This site on a regulatory protein from Bacillales posed a mixed chemical problem: its strands carried greasy isoleucine, valine and methionine side chains right beside polar and charged groups. A binder had to cover the first kind without leaving the second short of hydrogen-bond partners.

Target sequence: MTTLKIGHGNIVIAHRVLTIEEAATETVRRIMRKEQDENRLVDGTAGHKTRSLIFMNSGHVVASAIRKKTLIRRLKEKRSGKNKDGNHVDSE

Starting nanobody (VHH): DVQLQASGGGSVQAGGSLRLSCVASQNLPSGYALGWYRQVPGSQRERVALITYFLINYAGSVEGRFTISRDNAKNSIYLQMNNLKPEDSAVYYCRAQGSREYWGQGTQVTVSS

The predicted pose of the binder on its target:
């Protein structure tokens, strides 16, 4: 199981991430409000400004104070299959 | 109704390890957030670790030392606590929250110097 650190002690399962979007656009802000009203928004910012939204294949959206480009870089490093030690990671 | 039963507390010297277990009396819906909280007398309960279907969260004071895990077949969650410090001494409670909220009975963890 490959994990992605998203700030403030929050960790998501990398394979369950569908997409990561920057939280600056009006469309994304409307999505945040809708998801919060439907109790599907998870606040991972610890009260800091939301910079990205992480869309999970479960239908949940996780808010992070880390910028999209940083999270994308981290996700790519995890998906490159760098190691199999410690926590076991499937070959995929 | 769901009952949560926590166990595995005890006394240990600093640097030691303990493993807490929490068993639910029946399956919980997959949307529930499961976690561990702790409380010392005179303070509010504080979140230690949380696990959901896709997210794990640790308090900064325990990150790198504690590991939360889940065994759905046994309706159980666990907290592996390594490199324990005296400030980790507290009553530890497991919690399940979704459409309803359930708390387990506490289990005492005492870490001596």

All structures and binding changes here came from a model's assessment of each variant, not from measurement. Numbering is sequential along each chain rather than by an antibody scheme, and residues are the binder's unless assigned to the target.

## Trial 1: positions 55 and 57

The substitutions were leucine 55 to methionine and asparagine 57 to glutamine, both in CDR2. The starting design had no reliable placement, so its contacts were unknown. With these in place, the binder was predicted to far outperform the start, and it became the incumbent, the design to beat.

Met55 lay against target Asn10, Val42 and Val62, while Gln57 hydrogen-bonded to target Asn10. Nonpolar packing beside a polar anchor probably helped, though neither substitution was tested alone.

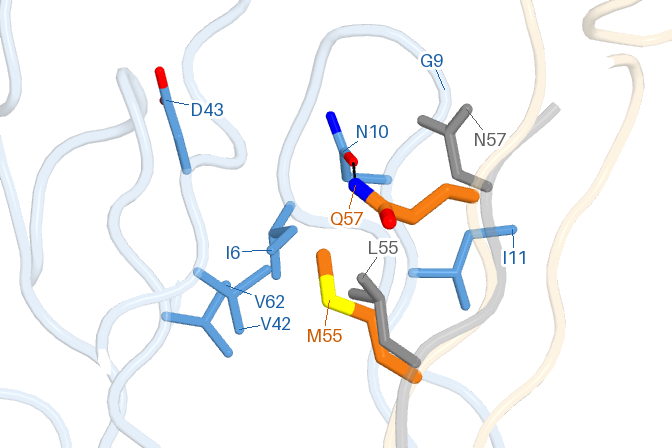
Leucine 55 to methionine and asparagine 57 to glutamine (old gray, new orange) near target Asn10, Val42 and Val62 (blue). The close-ups each come from a single predicted structure, whose polar contacts are dashed; some don't hold up in repeat predictions, and the text doesn't count them.

## Trial 2: positions 54 and 98

Phenylalanine 54 to aspartate came with glycine 98 to arginine. Phe54 had paired its backbone with target Ile13 and covered target Val42, Met56, His60 and Val62; Gly98, in CDR3, had no lasting contact. Predicted binding dropped sharply.

No dependable complex emerged. Losing the ring's packing without compensation may have hurt, as may the added arginine.

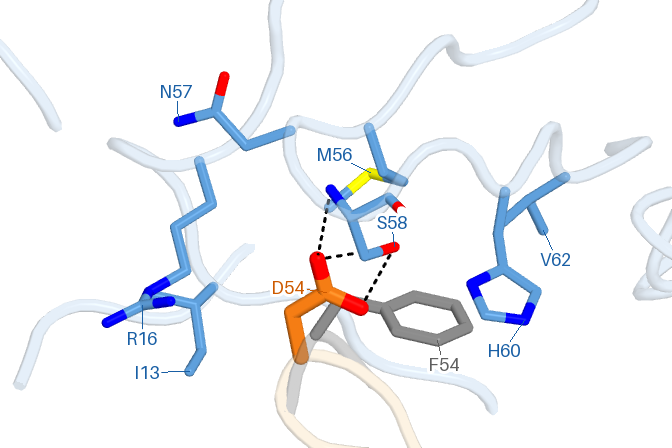
Phenylalanine 54 to aspartate near target Ile13, Met56 and His60.

## Trial 3: positions 54 and 55

Phenylalanine 54 to aspartate was paired with methionine 55 to isoleucine, changing both residues that touched target Val42 and Val62. This greatly weakened predicted affinity.

The binder's placement became uncertain, perhaps because this loop now covered too little of the greasy patch.

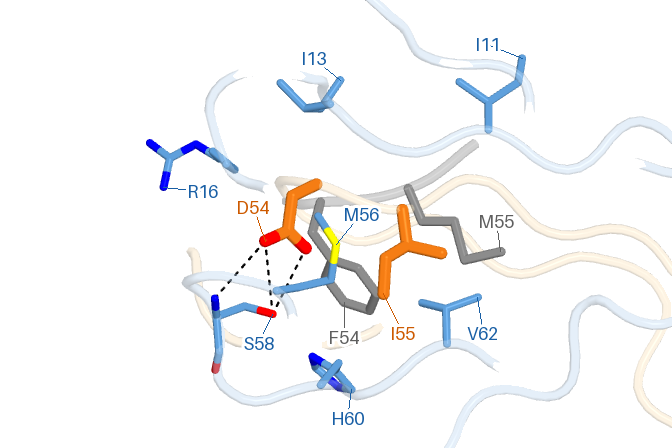
Phenylalanine 54 to aspartate and methionine 55 to isoleucine near target Ile13 and Val62.

## Trial 4: positions 53, 54 and 57

This trial combined tyrosine 53 to arginine, phenylalanine 54 to isoleucine and glutamine 57 to leucine. The old residues had touched, respectively, the target's Arg16 and Ser58, its greasy patch and its Asn10. The computed call was that binding was far down.

No contacts could be trusted. Arg53 might have repelled target Arg16, and leucine's side chain could not replace glutamine's hydrogen bond.

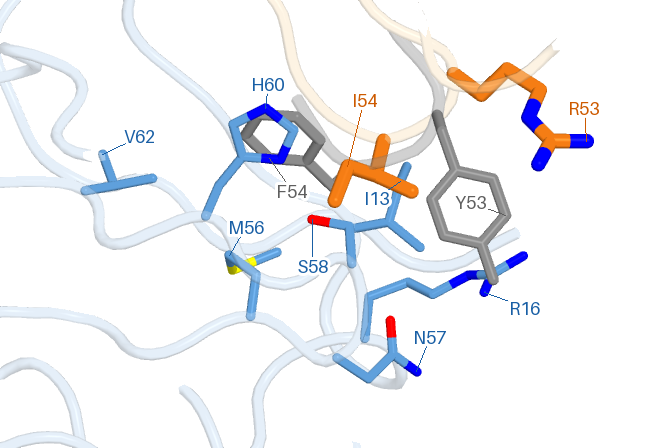
Tyrosine 53 to arginine and phenylalanine 54 to isoleucine near target Arg16 and Met56.

## Trial 5: positions 53 and 55

Tyrosine 53 to methionine accompanied methionine 55 to isoleucine. Tyr53 had rested on target Arg16 and Ser58, and Met55 on target Asn10, Val42 and Val62. The binder was expected to bind more tightly, and both substitutions were kept.

Met53 retained a backbone hydrogen bond to target Arg16 without the ring's packing, and Ile55 met target Val12 and Val62. Branched isoleucine plausibly suited those valines, which also made it a less likely culprit in trial 3.

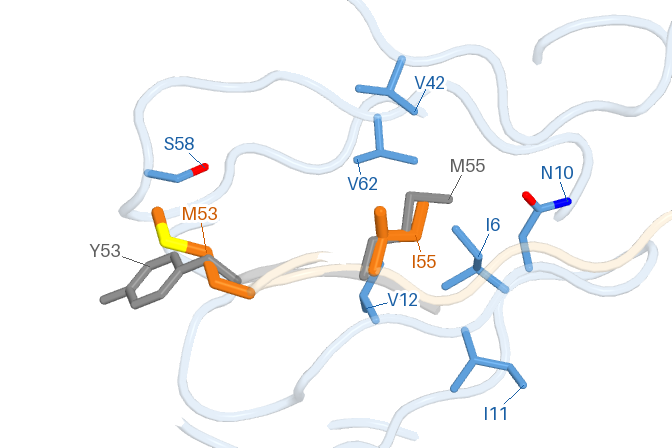
Tyrosine 53 to methionine and methionine 55 to isoleucine near target Val12, Ser58 and Val62.

## Trial 6: positions 54 and 56

Next came phenylalanine 54 to leucine and isoleucine 56 to leucine. Phe54 had covered the greasy patch, and Ile56 had paired backbones with target Ile11. The variant was predicted to fall far short of the incumbent.

It found no convincing position. Both residues stayed hydrophobic, so shape seemed to matter too.

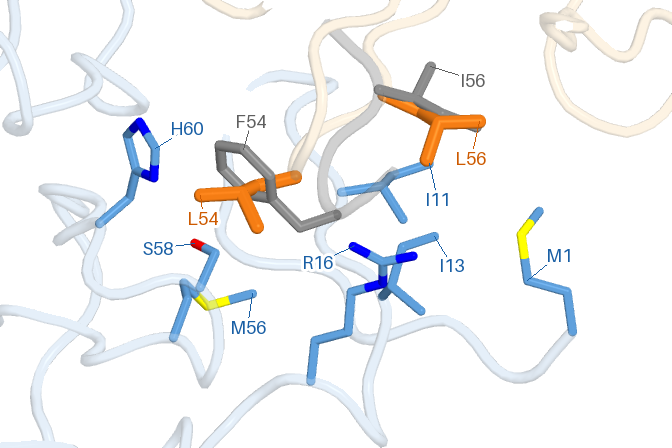
Phenylalanine 54 to leucine and isoleucine 56 to leucine near target Ile11 and Ile13.

## Trial 7: positions 55 and 57

Isoleucine 55 to leucine joined glutamine 57 to phenylalanine. Ile55 had touched target Val12 and Val62, while Gln57 had hydrogen-bonded to target Asn10 and the backbone of target Asp43. Modelled binding fell steeply.

The interface was unresolved. Phenylalanine lacked an amide for those bonds, and leucine may have fitted the valines poorly.

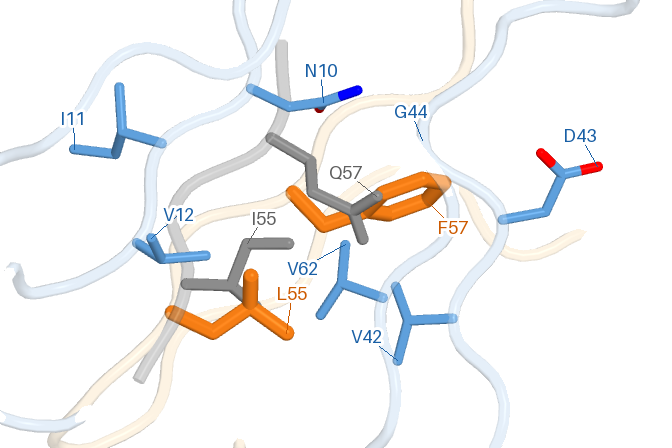
Isoleucine 55 to leucine and glutamine 57 to phenylalanine near target Asn10, Val12 and Asp43.

## Trial 8: positions 30 and 56

Serine 30 to histidine was tried with isoleucine 56 to threonine. Ser30, in CDR1, had no regular partner, whereas Ile56 had bonded to the backbone of target Ile11. The pair weakened predicted affinity severely.

No clear binding mode remained. Threonine kept isoleucine's branching, so its polarity was one possible cause.

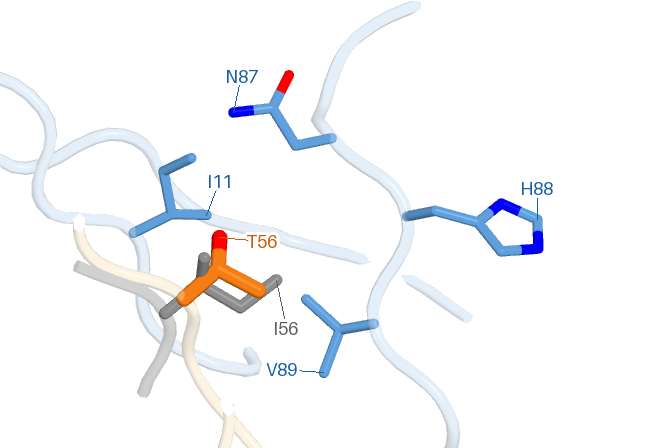
Isoleucine 56 to threonine, overlaid on the earlier design's pose, near target Ile11 and His88.

## Trial 9: positions 30, 55 and 56

The substitutions were serine 30 to tyrosine, isoleucine 55 to arginine and isoleucine 56 to valine. Only the isoleucines had made steady contacts, with the target's valines and Ile11. The prediction put binding far down.

The binder could not be placed reliably. A charge at position 55, facing valines, was the most obvious suspect.

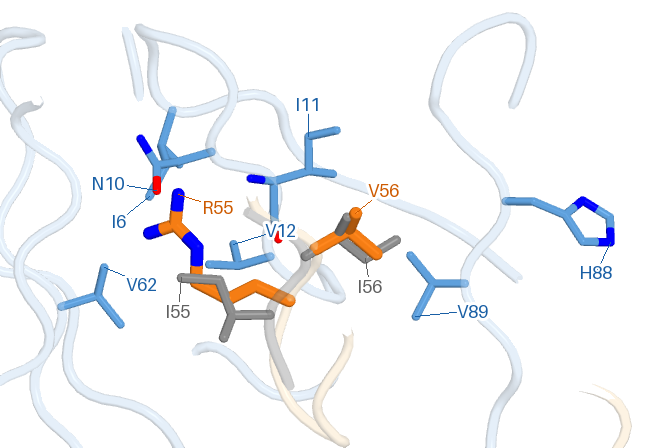
Isoleucine 55 to arginine and isoleucine 56 to valine, overlaid on the earlier design's pose, near target Ile11, Val12 and Val62.

## Trial 10: positions 54 and 58

Phenylalanine 54 to histidine, on the greasy patch, came with tyrosine 58 to tryptophan. Tyr58 had paired backbones with target Gly9 and leaned on target Ile11. The binder was expected to bind much less tightly.

With no trustworthy structure, histidine's polarity and tryptophan's bulk both remained candidate explanations.

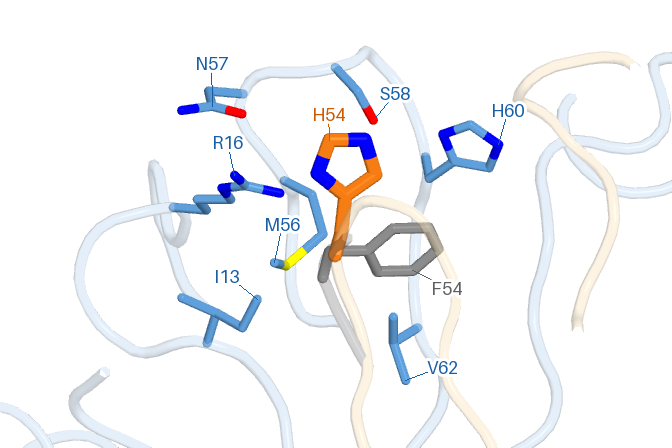
Phenylalanine 54 to histidine near target Met56, His60 and Val62.

## Trial 11: positions 54 and 56

Phenylalanine 54 to leucine and isoleucine 56 to glutamine changed the residues paired with target Ile13 and Ile11. With these in place, the binder badly underperformed the incumbent in the prediction.

Its orientation was uncertain. Both Leu54 variants had now fared poorly, but each also altered position 56, leaving the cause open.

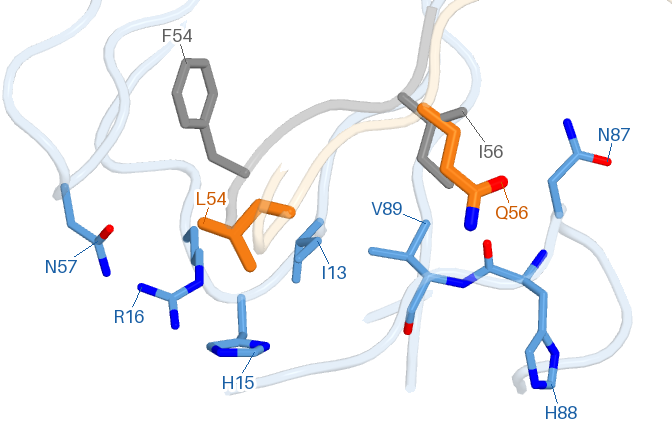
Phenylalanine 54 to leucine and isoleucine 56 to glutamine, overlaid on the earlier design's pose, near target Ile13 and Arg16.

## Trial 12: positions 54 and 56

Phenylalanine 54 to aspartate was combined with isoleucine 56 to tryptophan. Both old residues had bonded to the target's backbone, and Phe54 had also covered the greasy patch. Predicted binding rose, making this the incumbent.

The binder shifted but kept both backbone bonds. Asp54 formed a salt bridge with target Arg16, hydrogen-bonded to the side chain and backbone of target Ser58, and touched target Ile13 and Met56. Trp56 spread over target Met1, Ile11 and Ile13.

Leu50 and Ile55 picked up target Val42, and Thr52 reached target His60. Three hydrogen bonds were lost: Met53 to target Arg16, Gln57 to target Asn10 and Tyr58 to target Gly9.

Aspartate had fared poorly in trials 2 and 3, so context apparently mattered. Tryptophan and the shifted neighbors may have replaced the phenylalanine's packing, freeing position 54 for polar partners.

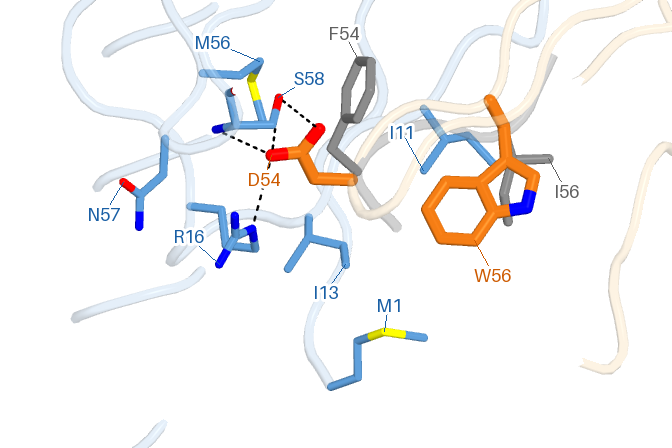
Phenylalanine 54 to aspartate and isoleucine 56 to tryptophan near target Ile11, Ile13, Arg16 and Ser58.

## Trial 13: positions 53, 54 and 55

This trial made methionine 53 to proline, aspartate 54 to phenylalanine and isoleucine 55 to leucine. Met53 had touched target Ser58, Asp54 had engaged target Arg16 and Ser58, and Ile55 had covered the greasy patch. Together the substitutions greatly reduced computed affinity.

No well-defined complex resulted. The salt bridge was no longer possible, and proline may have distorted the loop.

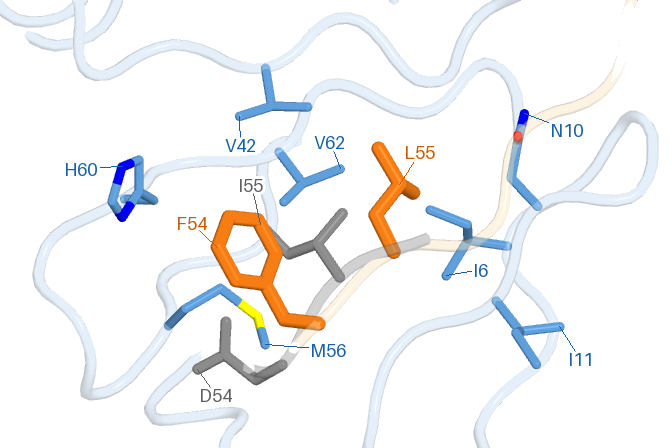
Aspartate 54 to phenylalanine and isoleucine 55 to leucine near target Val42, Met56 and Val62.

## Trial 14: positions 28, 33 and 57

Leucine 28 to isoleucine and alanine 33 to serine, in CDR1, accompanied glutamine 57 to asparagine. Leu28 had no persistent contact, Ala33 had grazed target His60, and Gln57 had touched target Val42 and bonded to the backbone of target Asp43. The modelled call was that binding was up, and all three were carried forward.

Asn57 kept those contacts and regained the hydrogen bond to target Asn10, while the CDR1 contacts were unchanged. The shorter amide probably suited the shifted loop, although its effect was not isolated.

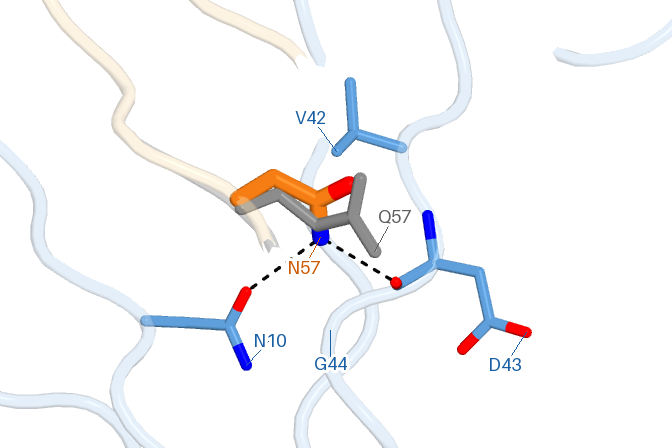
Glutamine 57 to asparagine near target Asn10, Val42 and Asp43.

## Trial 15: positions 53 and 54

Methionine 53 to tyrosine and aspartate 54 to phenylalanine replaced two residues that had contacted target Arg16 and Ser58. The binder was expected to bind far less tightly.

It had no credible placement. These aromatics had been accommodated in trial 1, suggesting that the shifted interface now relied on aspartate's polar bonds.

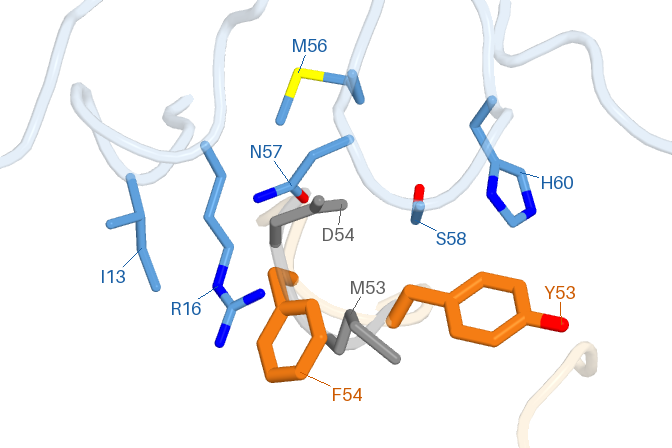
Methionine 53 to tyrosine and aspartate 54 to phenylalanine near target Arg16 and Ser58.

## Trial 16: positions 54 and 55

Aspartate 54 to phenylalanine and isoleucine 55 to leucine changed the partners of target Arg16 and the greasy patch. The variant was predicted to trail the incumbent by a wide margin.

Its contacts could not be assigned. This was trial 13's set without the proline, so proline was apparently unnecessary for such a loss.

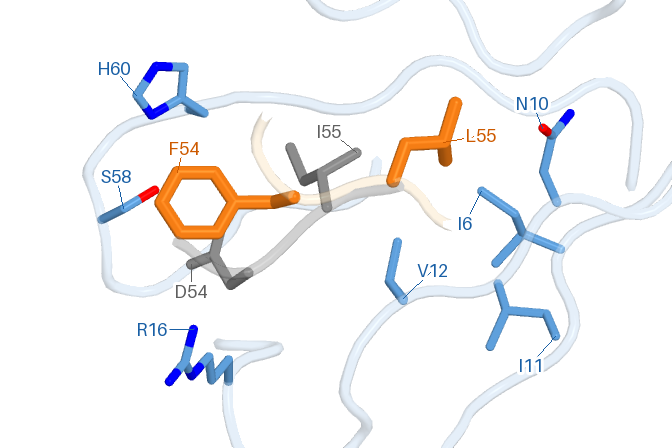
Aspartate 54 to phenylalanine and isoleucine 55 to leucine near target Val12, Arg16 and Ser58.

## Trial 17: positions 52 and 97

Threonine 52 to serine came with glutamine 97 to lysine. Thr52 had rested against target His60, and Gln97, in CDR3, against target Asn39. Predicted binding dropped heavily.

Ser52 only brushed target His60, and Lys97 held no steady contact. One or both of these peripheral contacts probably mattered.

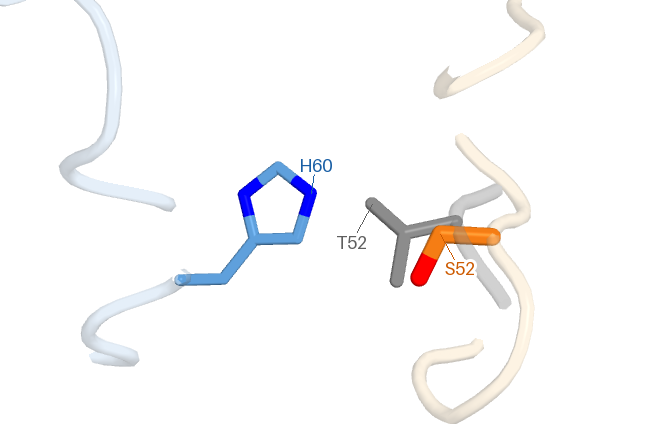
Threonine 52 to serine near target His60.

## Trial 18: positions 55 and 57

Isoleucine 55 to leucine was paired with asparagine 57 to tryptophan. Ile55 had covered the greasy patch, and Asn57 had bridged target Asn10 and Asp43. The change strongly weakened predicted affinity.

No reliable arrangement appeared. As in trial 7, either leucine's shape or an aromatic replacing the amide could have been responsible.

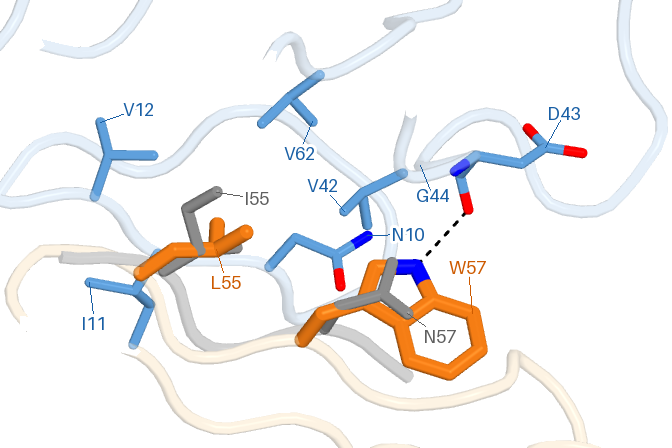
Isoleucine 55 to leucine and asparagine 57 to tryptophan near target Asn10, Val42 and Asp43.

## What the predictions favored

The best design came from trial 14, with a confidently modelled interface and far better predicted binding than the start. Its new residues were Ile28, Ser33, Met53, Asp54, Ile55 and Trp56, with position 57 back at asparagine.

Final sequence: DVQLQASGGGSVQAGGSLRLSCVASQNIPSGYSLGWYRQVPGSQRERVALITMDIWNYAGSVEGRFTISRDNAKNSIYLQMNNLKPEDSAVYYCRAQGSREYWGQGTQVTVSS

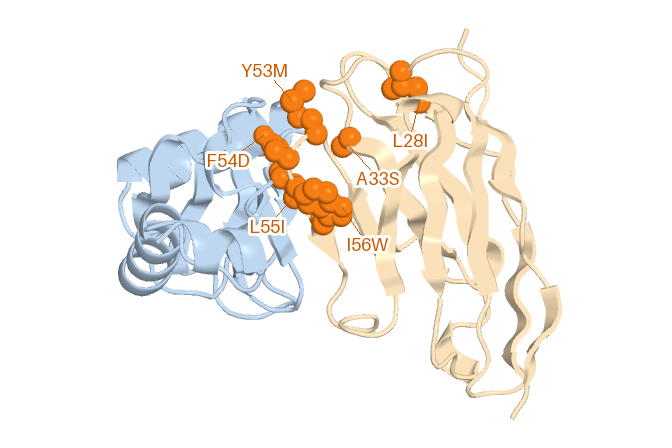
The final complex, with the target pale blue, the binder pale orange and side chains that differ from the start as orange spheres.

The predictions favored a CDR2 that paired its backbone with target Ile11 and Ile13 and matched each side chain to the local chemistry. That meant an acid at 54 for target Arg16 and Ser58, together with a large aromatic at 56 over target Met1, Ile11 and Ile13. Isoleucine at 55 covered target Val12, Val42, Met56, His60 and Val62, and a short amide at 57 bridged target Asn10 and Asp43. Thr52, Met53, Tyr58 and Gln97 lined the edges, with framework Arg47 and Glu63 bonding to target Asp43 and His8.

The predictions disfavored variants with leucine or arginine at 55, hydrophobic residues at 57, threonine or glutamine at 56, phenylalanine restored at 54 beside Trp56, or Ser52 with Lys97. Every trial changed several residues, so these preferences applied to combinations, and a substitution rejected in one setting could still be favored in another.